Researcher: The binder covers a largely hydrophobic surface of helices, loops and a strand on phosphoribosylglycinamide formyltransferase 1 from a Pelagibacterales bacterium.

The target is: MRILSKEFIKKCKFKIINIHPSLLPKYKGLNTHERAIQAGDKYAGSTVHYVTAKLDSGKKILQTKVKIFKSDNPNTLAKRVLKAEHQIYPKAVDIVCKKII

The starting minibinder is: ETLREKVVNAMSFVLFSMLVNARRAKNASSKDYKLQYESSPPTLRKIYRRFRKKARKLGFSKKEIKEIIKKARKRAKEYFEYLESQ

Modeller: All structures and effects here come from comparing computed models, without measurement. Each round modifies the running best, and substitutions made together share the outcome.

Researcher: Do F13L, R75D and Y82L improve or worsen binding?

Modeller: They worsen predicted binding. In the binder's first helix, Phe13 reaches target Phe14, Ile17, Val93, Val96, Cys97 and Ile100. Leucine keeps only Phe14, Val96 and Cys97. Binder Asp75's new salt bridge to target Lys11 apparently cannot compensate.

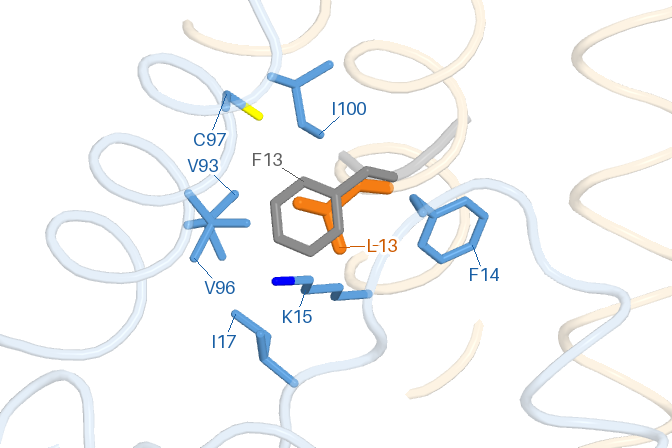
F13L, old side chain gray and new orange, with target residues including Phe14, Val96 and Cys97 in blue. These views use one predicted model apiece and draw its polar contacts as dashes; the discussion ignores those that don't recur across predictions.

Researcher: Sort A10S with Y33F: stronger, weaker or unchanged?

Modeller: Much weaker, as modelled. Binder Ser10 still touches target Ile101, but without its hydroxyl, binder residue 33 in helix two loses target Ala78 and Leu82.

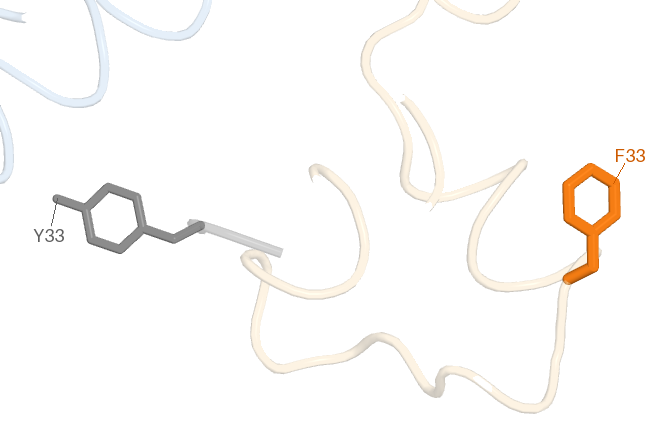
Y33F, with the old binder overlaid on the new pose and no target residue close enough to draw.

Researcher: Do F16I and Y33W make it bind better?

Modeller: No, predicted binding is far worse. Binder Ile16 loses the ring's contacts with target Phe14 and Ile16. The binder docks differently, its Trp33 meeting target Gly29, Leu30 and Leu55.

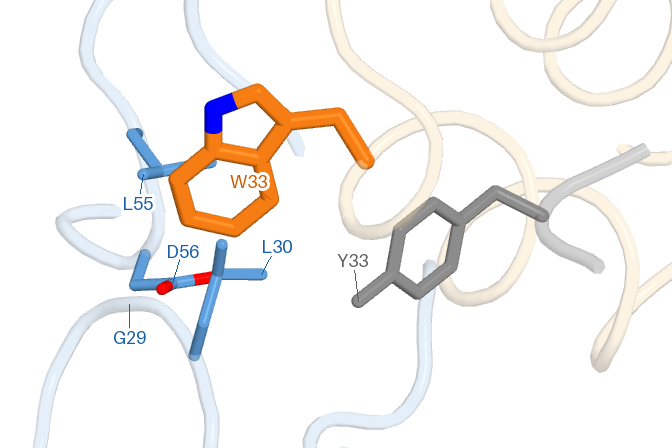
Y33W near target Gly29, Leu30 and Leu55, old binder overlaid on the new pose.

Researcher: Do A10W and S17L help or hurt?

Modeller: They hurt greatly, leaving no reliable predicted placement. Binder Ala10 lies against target Ile101, and binder Ser17 grazes target Ile17 and Tyr89, so added bulk may crowd this helix face.

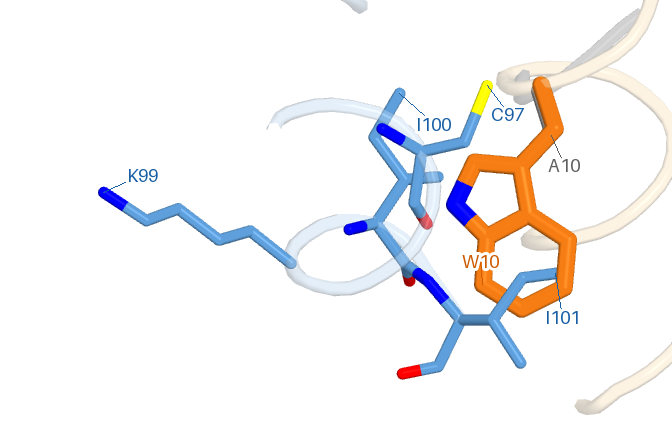
A10W near target Cys97, Ile100 and Ile101, overlaid on the earlier pose.

Researcher: Where do F13L, Q36I and Y82L fall: stronger, weaker or unchanged?

Modeller: Weaker, by prediction. The binder shifts, and its Leu13 loses target Val93, Cys97 and Ile100, again suggesting leucine is too small. Binder Leu82 trades target Arg2, Ile3 and Leu4 for Phe8.

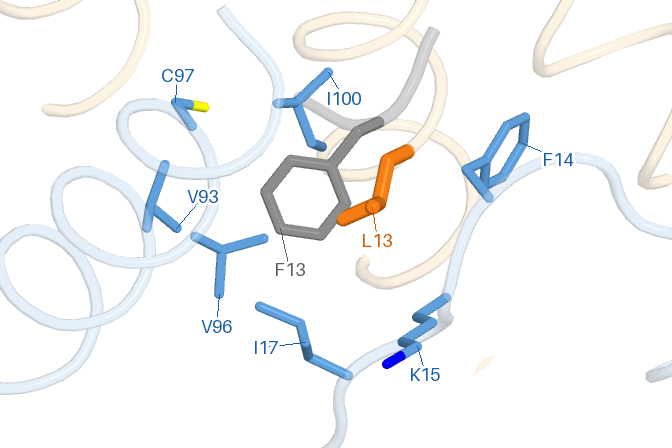
F13L amid target Phe14, Lys15, Ile17 and Val96.

Researcher: Is binding better with K6Y, F13T and F16L?

Modeller: No, it is computed to be far worse, with docking uncertain. Both binder rings that meet target Phe14 disappear, probably removing much hydrophobic burial.

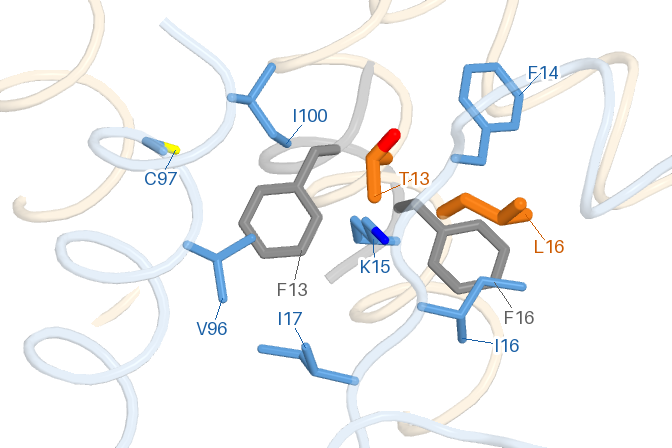
F13T and F16L near target Phe14, Ile16 and Ile17.

Researcher: Do N9E and A28P improve or worsen things?

Modeller: They worsen the prediction sharply, and no dependable complex emerges. Binder Asn9 only brushes target Lys13, Phe14 and Ile100, and binder loop residue Ala28 has no lasting partner, so contacts don't explain it.

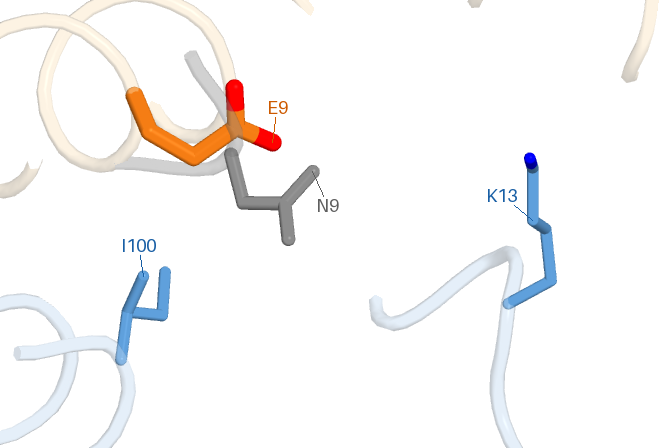
N9E beside target Lys13 and Ile100.

Researcher: How would you classify A10S with S39D?

Modeller: A much weaker predicted binder. Its Ser10 retains target Ile101, and its residue 39 has no stable contact before or after. The contacts offer no clear cause.

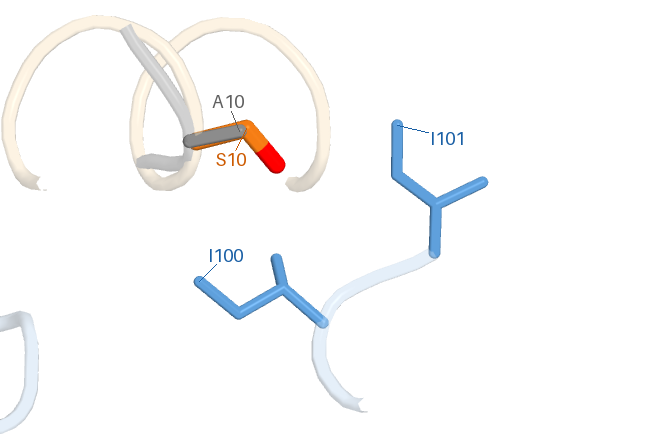
A10S beside target Ile100 and Ile101.

Researcher: Do S17W and Q36S strengthen binding?

Modeller: No, modelled binding drops steeply. Binder Trp17 gains packing against target Ile16 and Ile17, and binder Ser36 against target Leu82. However, binder Arg75 and Glu78 release target Lys11 and Phe8, so local gains may cost fit elsewhere.

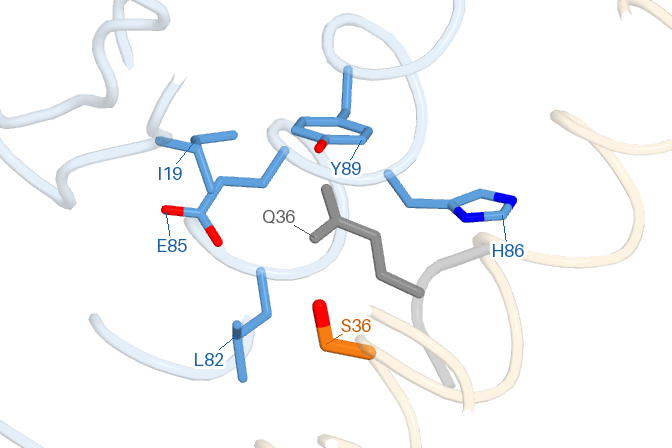
Q36S near target Leu82, Glu85 and His86.

Researcher: Are K6I, V14L and E78K helpful or harmful?

Modeller: Very harmful in the prediction, which finds no convincing arrangement. Binder Lys6 and Glu78 originally touch target Ile101 and Phe8, so both edges of the interface may be disturbed.

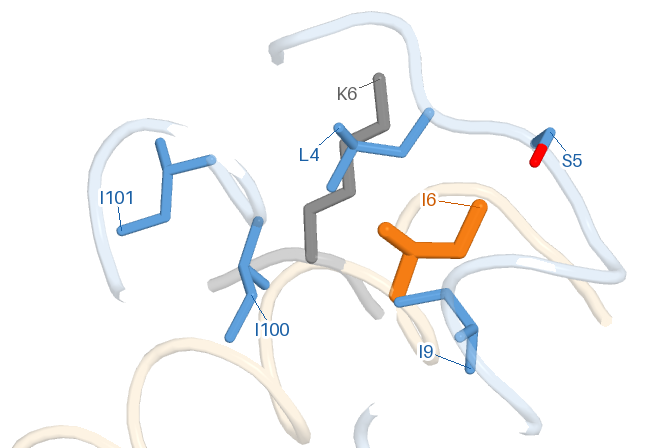
K6I with target Leu4, Ile100 and Ile101.

Researcher: Stronger, weaker or unchanged for Y33V, P42A and R75W?

Modeller: Weaker, as computed. Binder Trp75 spreads over target Phe8, Cys12 and Phe14, but binder Tyr79 loses that Phe8, and binder Val33 misses target Ala78 and Leu82. The starting design remains the running best.

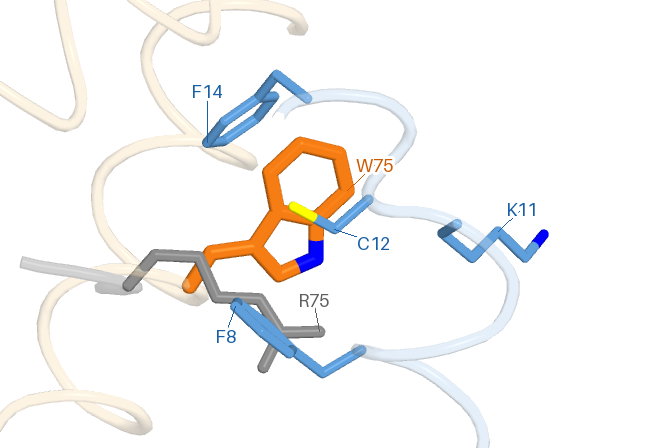
R75W near target Phe8, Lys11, Cys12 and Phe14.

Researcher: Do Q36I, S39G and L83Y make it bind better?

Modeller: Yes, predicted binding rises, making this the running best. The pose shifts, and binder Ile36 rests on target Leu82 and Glu85, which glutamine only skimmed. Unlike leucine, binder Tyr83 in helix four engages target Leu4 and Phe8 and hydrogen-bonds to the backbone of target Ser5. A ring with a polar tip plausibly suits this edge.

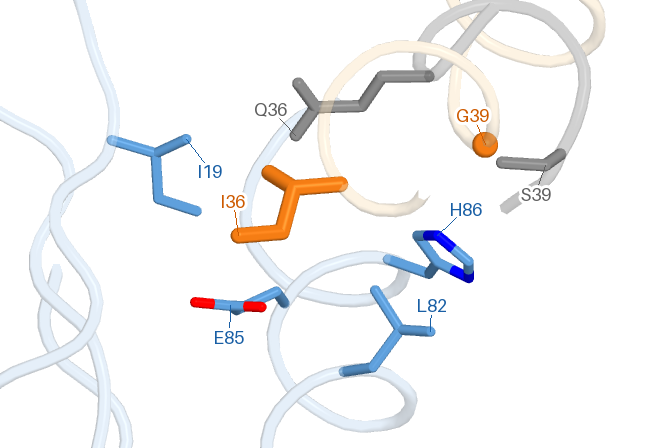
Q36I and S39G near target Leu82, Glu85 and His86, old binder overlaid on the new pose.

Researcher: From there, do N21R, Y79M and Y82L improve or worsen binding?

Modeller: They worsen predicted binding severely, leaving placement unresolved. Binder Asn21 had hydrogen-bonded to target Tyr89, and binder Tyr79 had covered target Leu4, Phe8 and Ile16. Their flexible replacements may preserve neither fit.

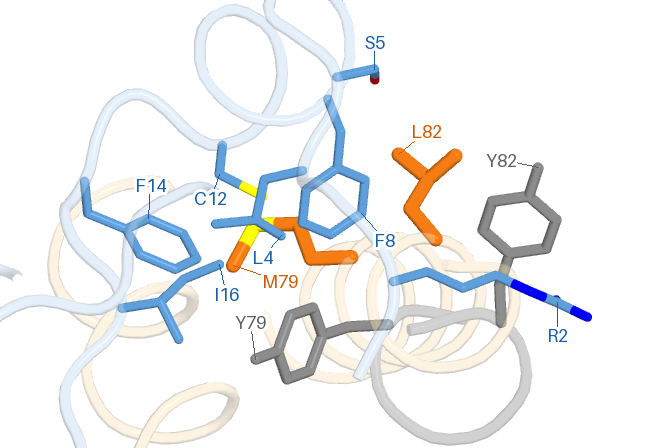
Y79M and Y82L near target Arg2, Leu4 and Phe8, overlaid on the earlier pose.

Researcher: Which category fits S40M with Y79M?

Modeller: Far weaker, by prediction. Neither methionine holds a contact, whereas binder Ser40 met target Tyr89 and binder Tyr79 its hydrophobic patch. The binder moves, and its Phe13 loses target Ile17, Val93 and Val96.

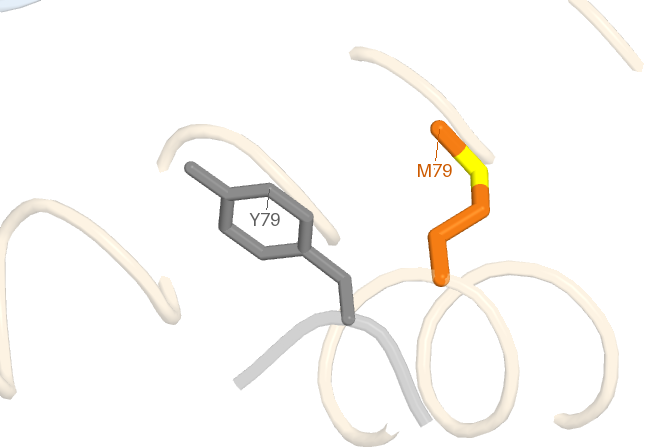
Y79M, with the old binder overlaid on the new pose and no target residue within drawing range.

Researcher: Does binding go up with K6R and Y33K?

Modeller: No, it is expected to fall. Binder Arg6 adds target Ile100 and a hydrogen bond to target Ile101's backbone. But binder residue 33 loses target Pro21, and binder Arg24 its hydrogen bond to target Ile17's backbone.

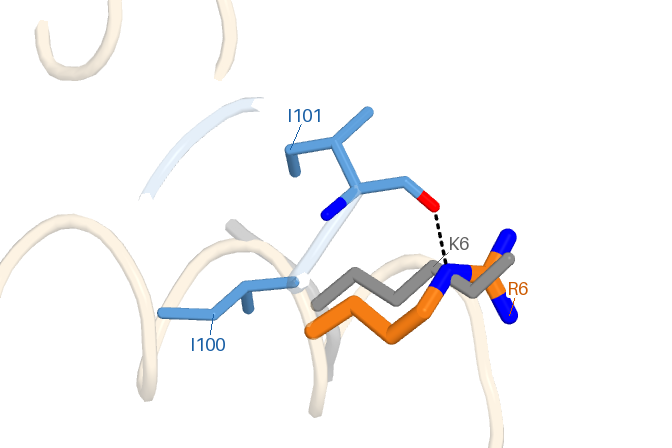
K6R beside target Ile100 and Ile101.

Researcher: Do G39N and Q86W help or hurt?

Modeller: They hurt modelled binding badly. The binder's terminal Trp86 gains target Glu7, Phe8 and Lys11, yet its Phe13 loses target Val93 and its Arg24 loses hydrogen bonds to target Ile17 and Asn18. Peripheral packing may not repay central losses.

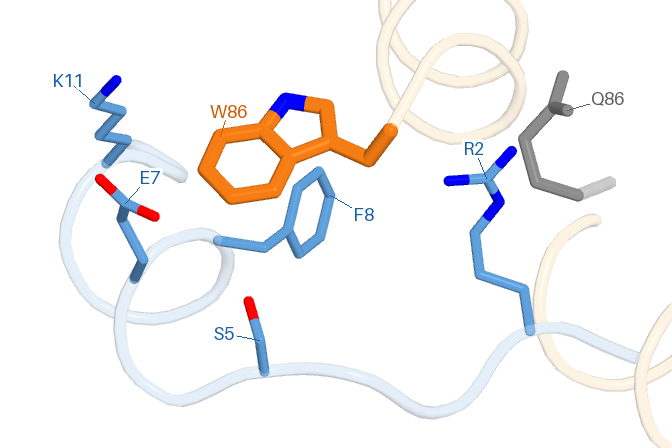
Q86W near target Arg2, Glu7, Phe8 and Lys11, old binder overlaid on the new pose.

Researcher: Sort T43D, I47V and Y79M: stronger, weaker or unchanged?

Modeller: Much weaker, with no trustworthy predicted pose. Binder Thr43 and Ile47 in helix three had touched target Pro90, which may disfavor a charge or a shorter side chain. Binder Tyr79's ring also disappears again.

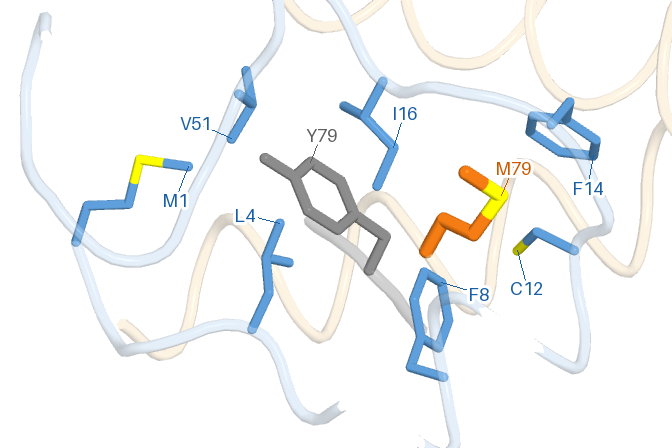
Y79M near target Leu4, Phe8 and Ile16, overlaid on the earlier pose.

Researcher: Is binding better with V20M and F51V?

Modeller: Yes, computed binding improves, and both substitutions join the running best. Binder Met20 newly grazes target Ile17, Asn18 and Tyr89. Binder Val51 merely brushes target Cys97, giving up phenylalanine's packing there and on target Ile101. The gain may come from resettling, as binder Val7, Asn9 and Val14 now meet target Ile101, Lys13 and Cys97, respectively.

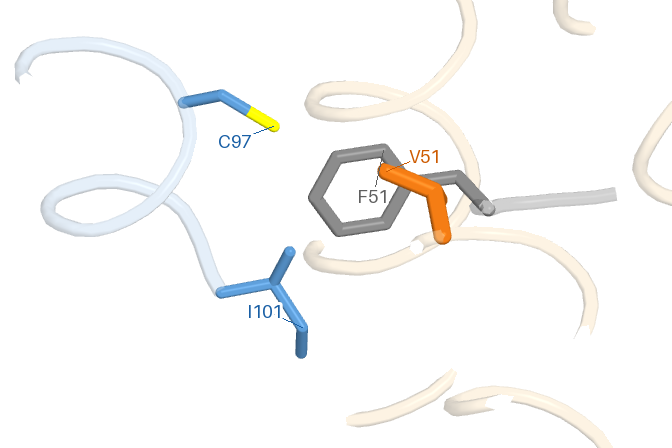
F51V beside target Cys97 and Ile101.

Researcher: Do N9D and L44W improve or worsen it?

Modeller: They worsen predicted binding greatly. Binder Trp44 adds target Tyr89 to Pro90 and Val93, but binder Asp9 loses the hydrogen bond to target Lys13's backbone, perhaps because aspartate lacks asparagine's side-chain donor.

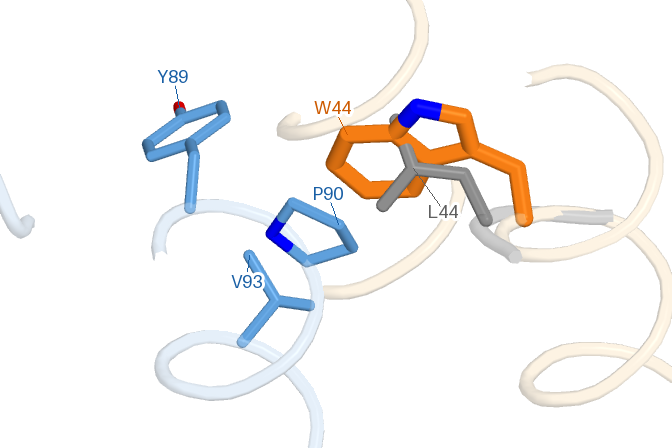
L44W beside target Tyr89, Pro90 and Val93.

Researcher: Which design is best overall?

Modeller: The one carrying V20M, Q36I, S39G, F51V and L83Y, predicted to bind far better than the start, with a confidently modelled interface: ETLREKVVNAMSFVLFSMLMNARRAKNASSKDYKLIYEGSPPTLRKIYRRVRKKARKLGFSKKEIKEIIKKARKRAKEYFEYYESQ

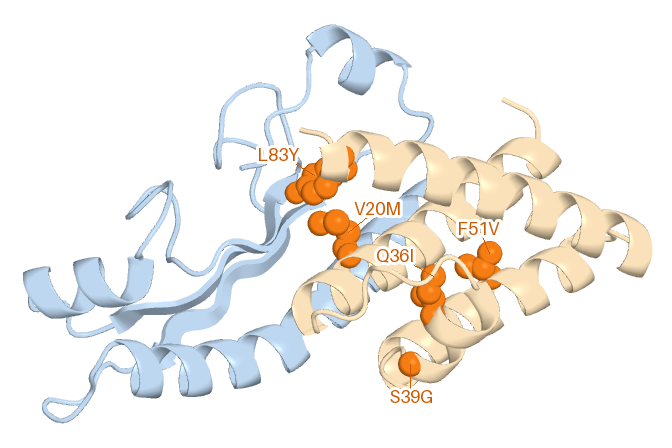
The final complex, target pale blue and binder pale orange, with changed side chains as orange spheres.

Researcher: What does this target want from a binder?

Modeller: The predictions favor an aromatic center: binder Phe13 spanning target Phe14, Ile17 and the helix from Val93 to Ile100, with binder Phe16 on target Phe14 and Ile16. Nearby, they favor the binder's small Ala10 and hydrogen-bonding Asn9. Binder tyrosines 79, 82 and 83 cover the patch around target Leu4 and Phe8, while aliphatic binder Leu44 and Ile47 meet target Val93. Binder Arg24 and Arg50 form salt bridges with target Glu85 and Asp94.

No substitution appears alone, so individual preferences are inferences. Still, the predictions discourage removing the binder's rings at 13, 16, 79 or 82, putting an acid at 9, or adding bulk that wins local contacts at the expense of existing ones.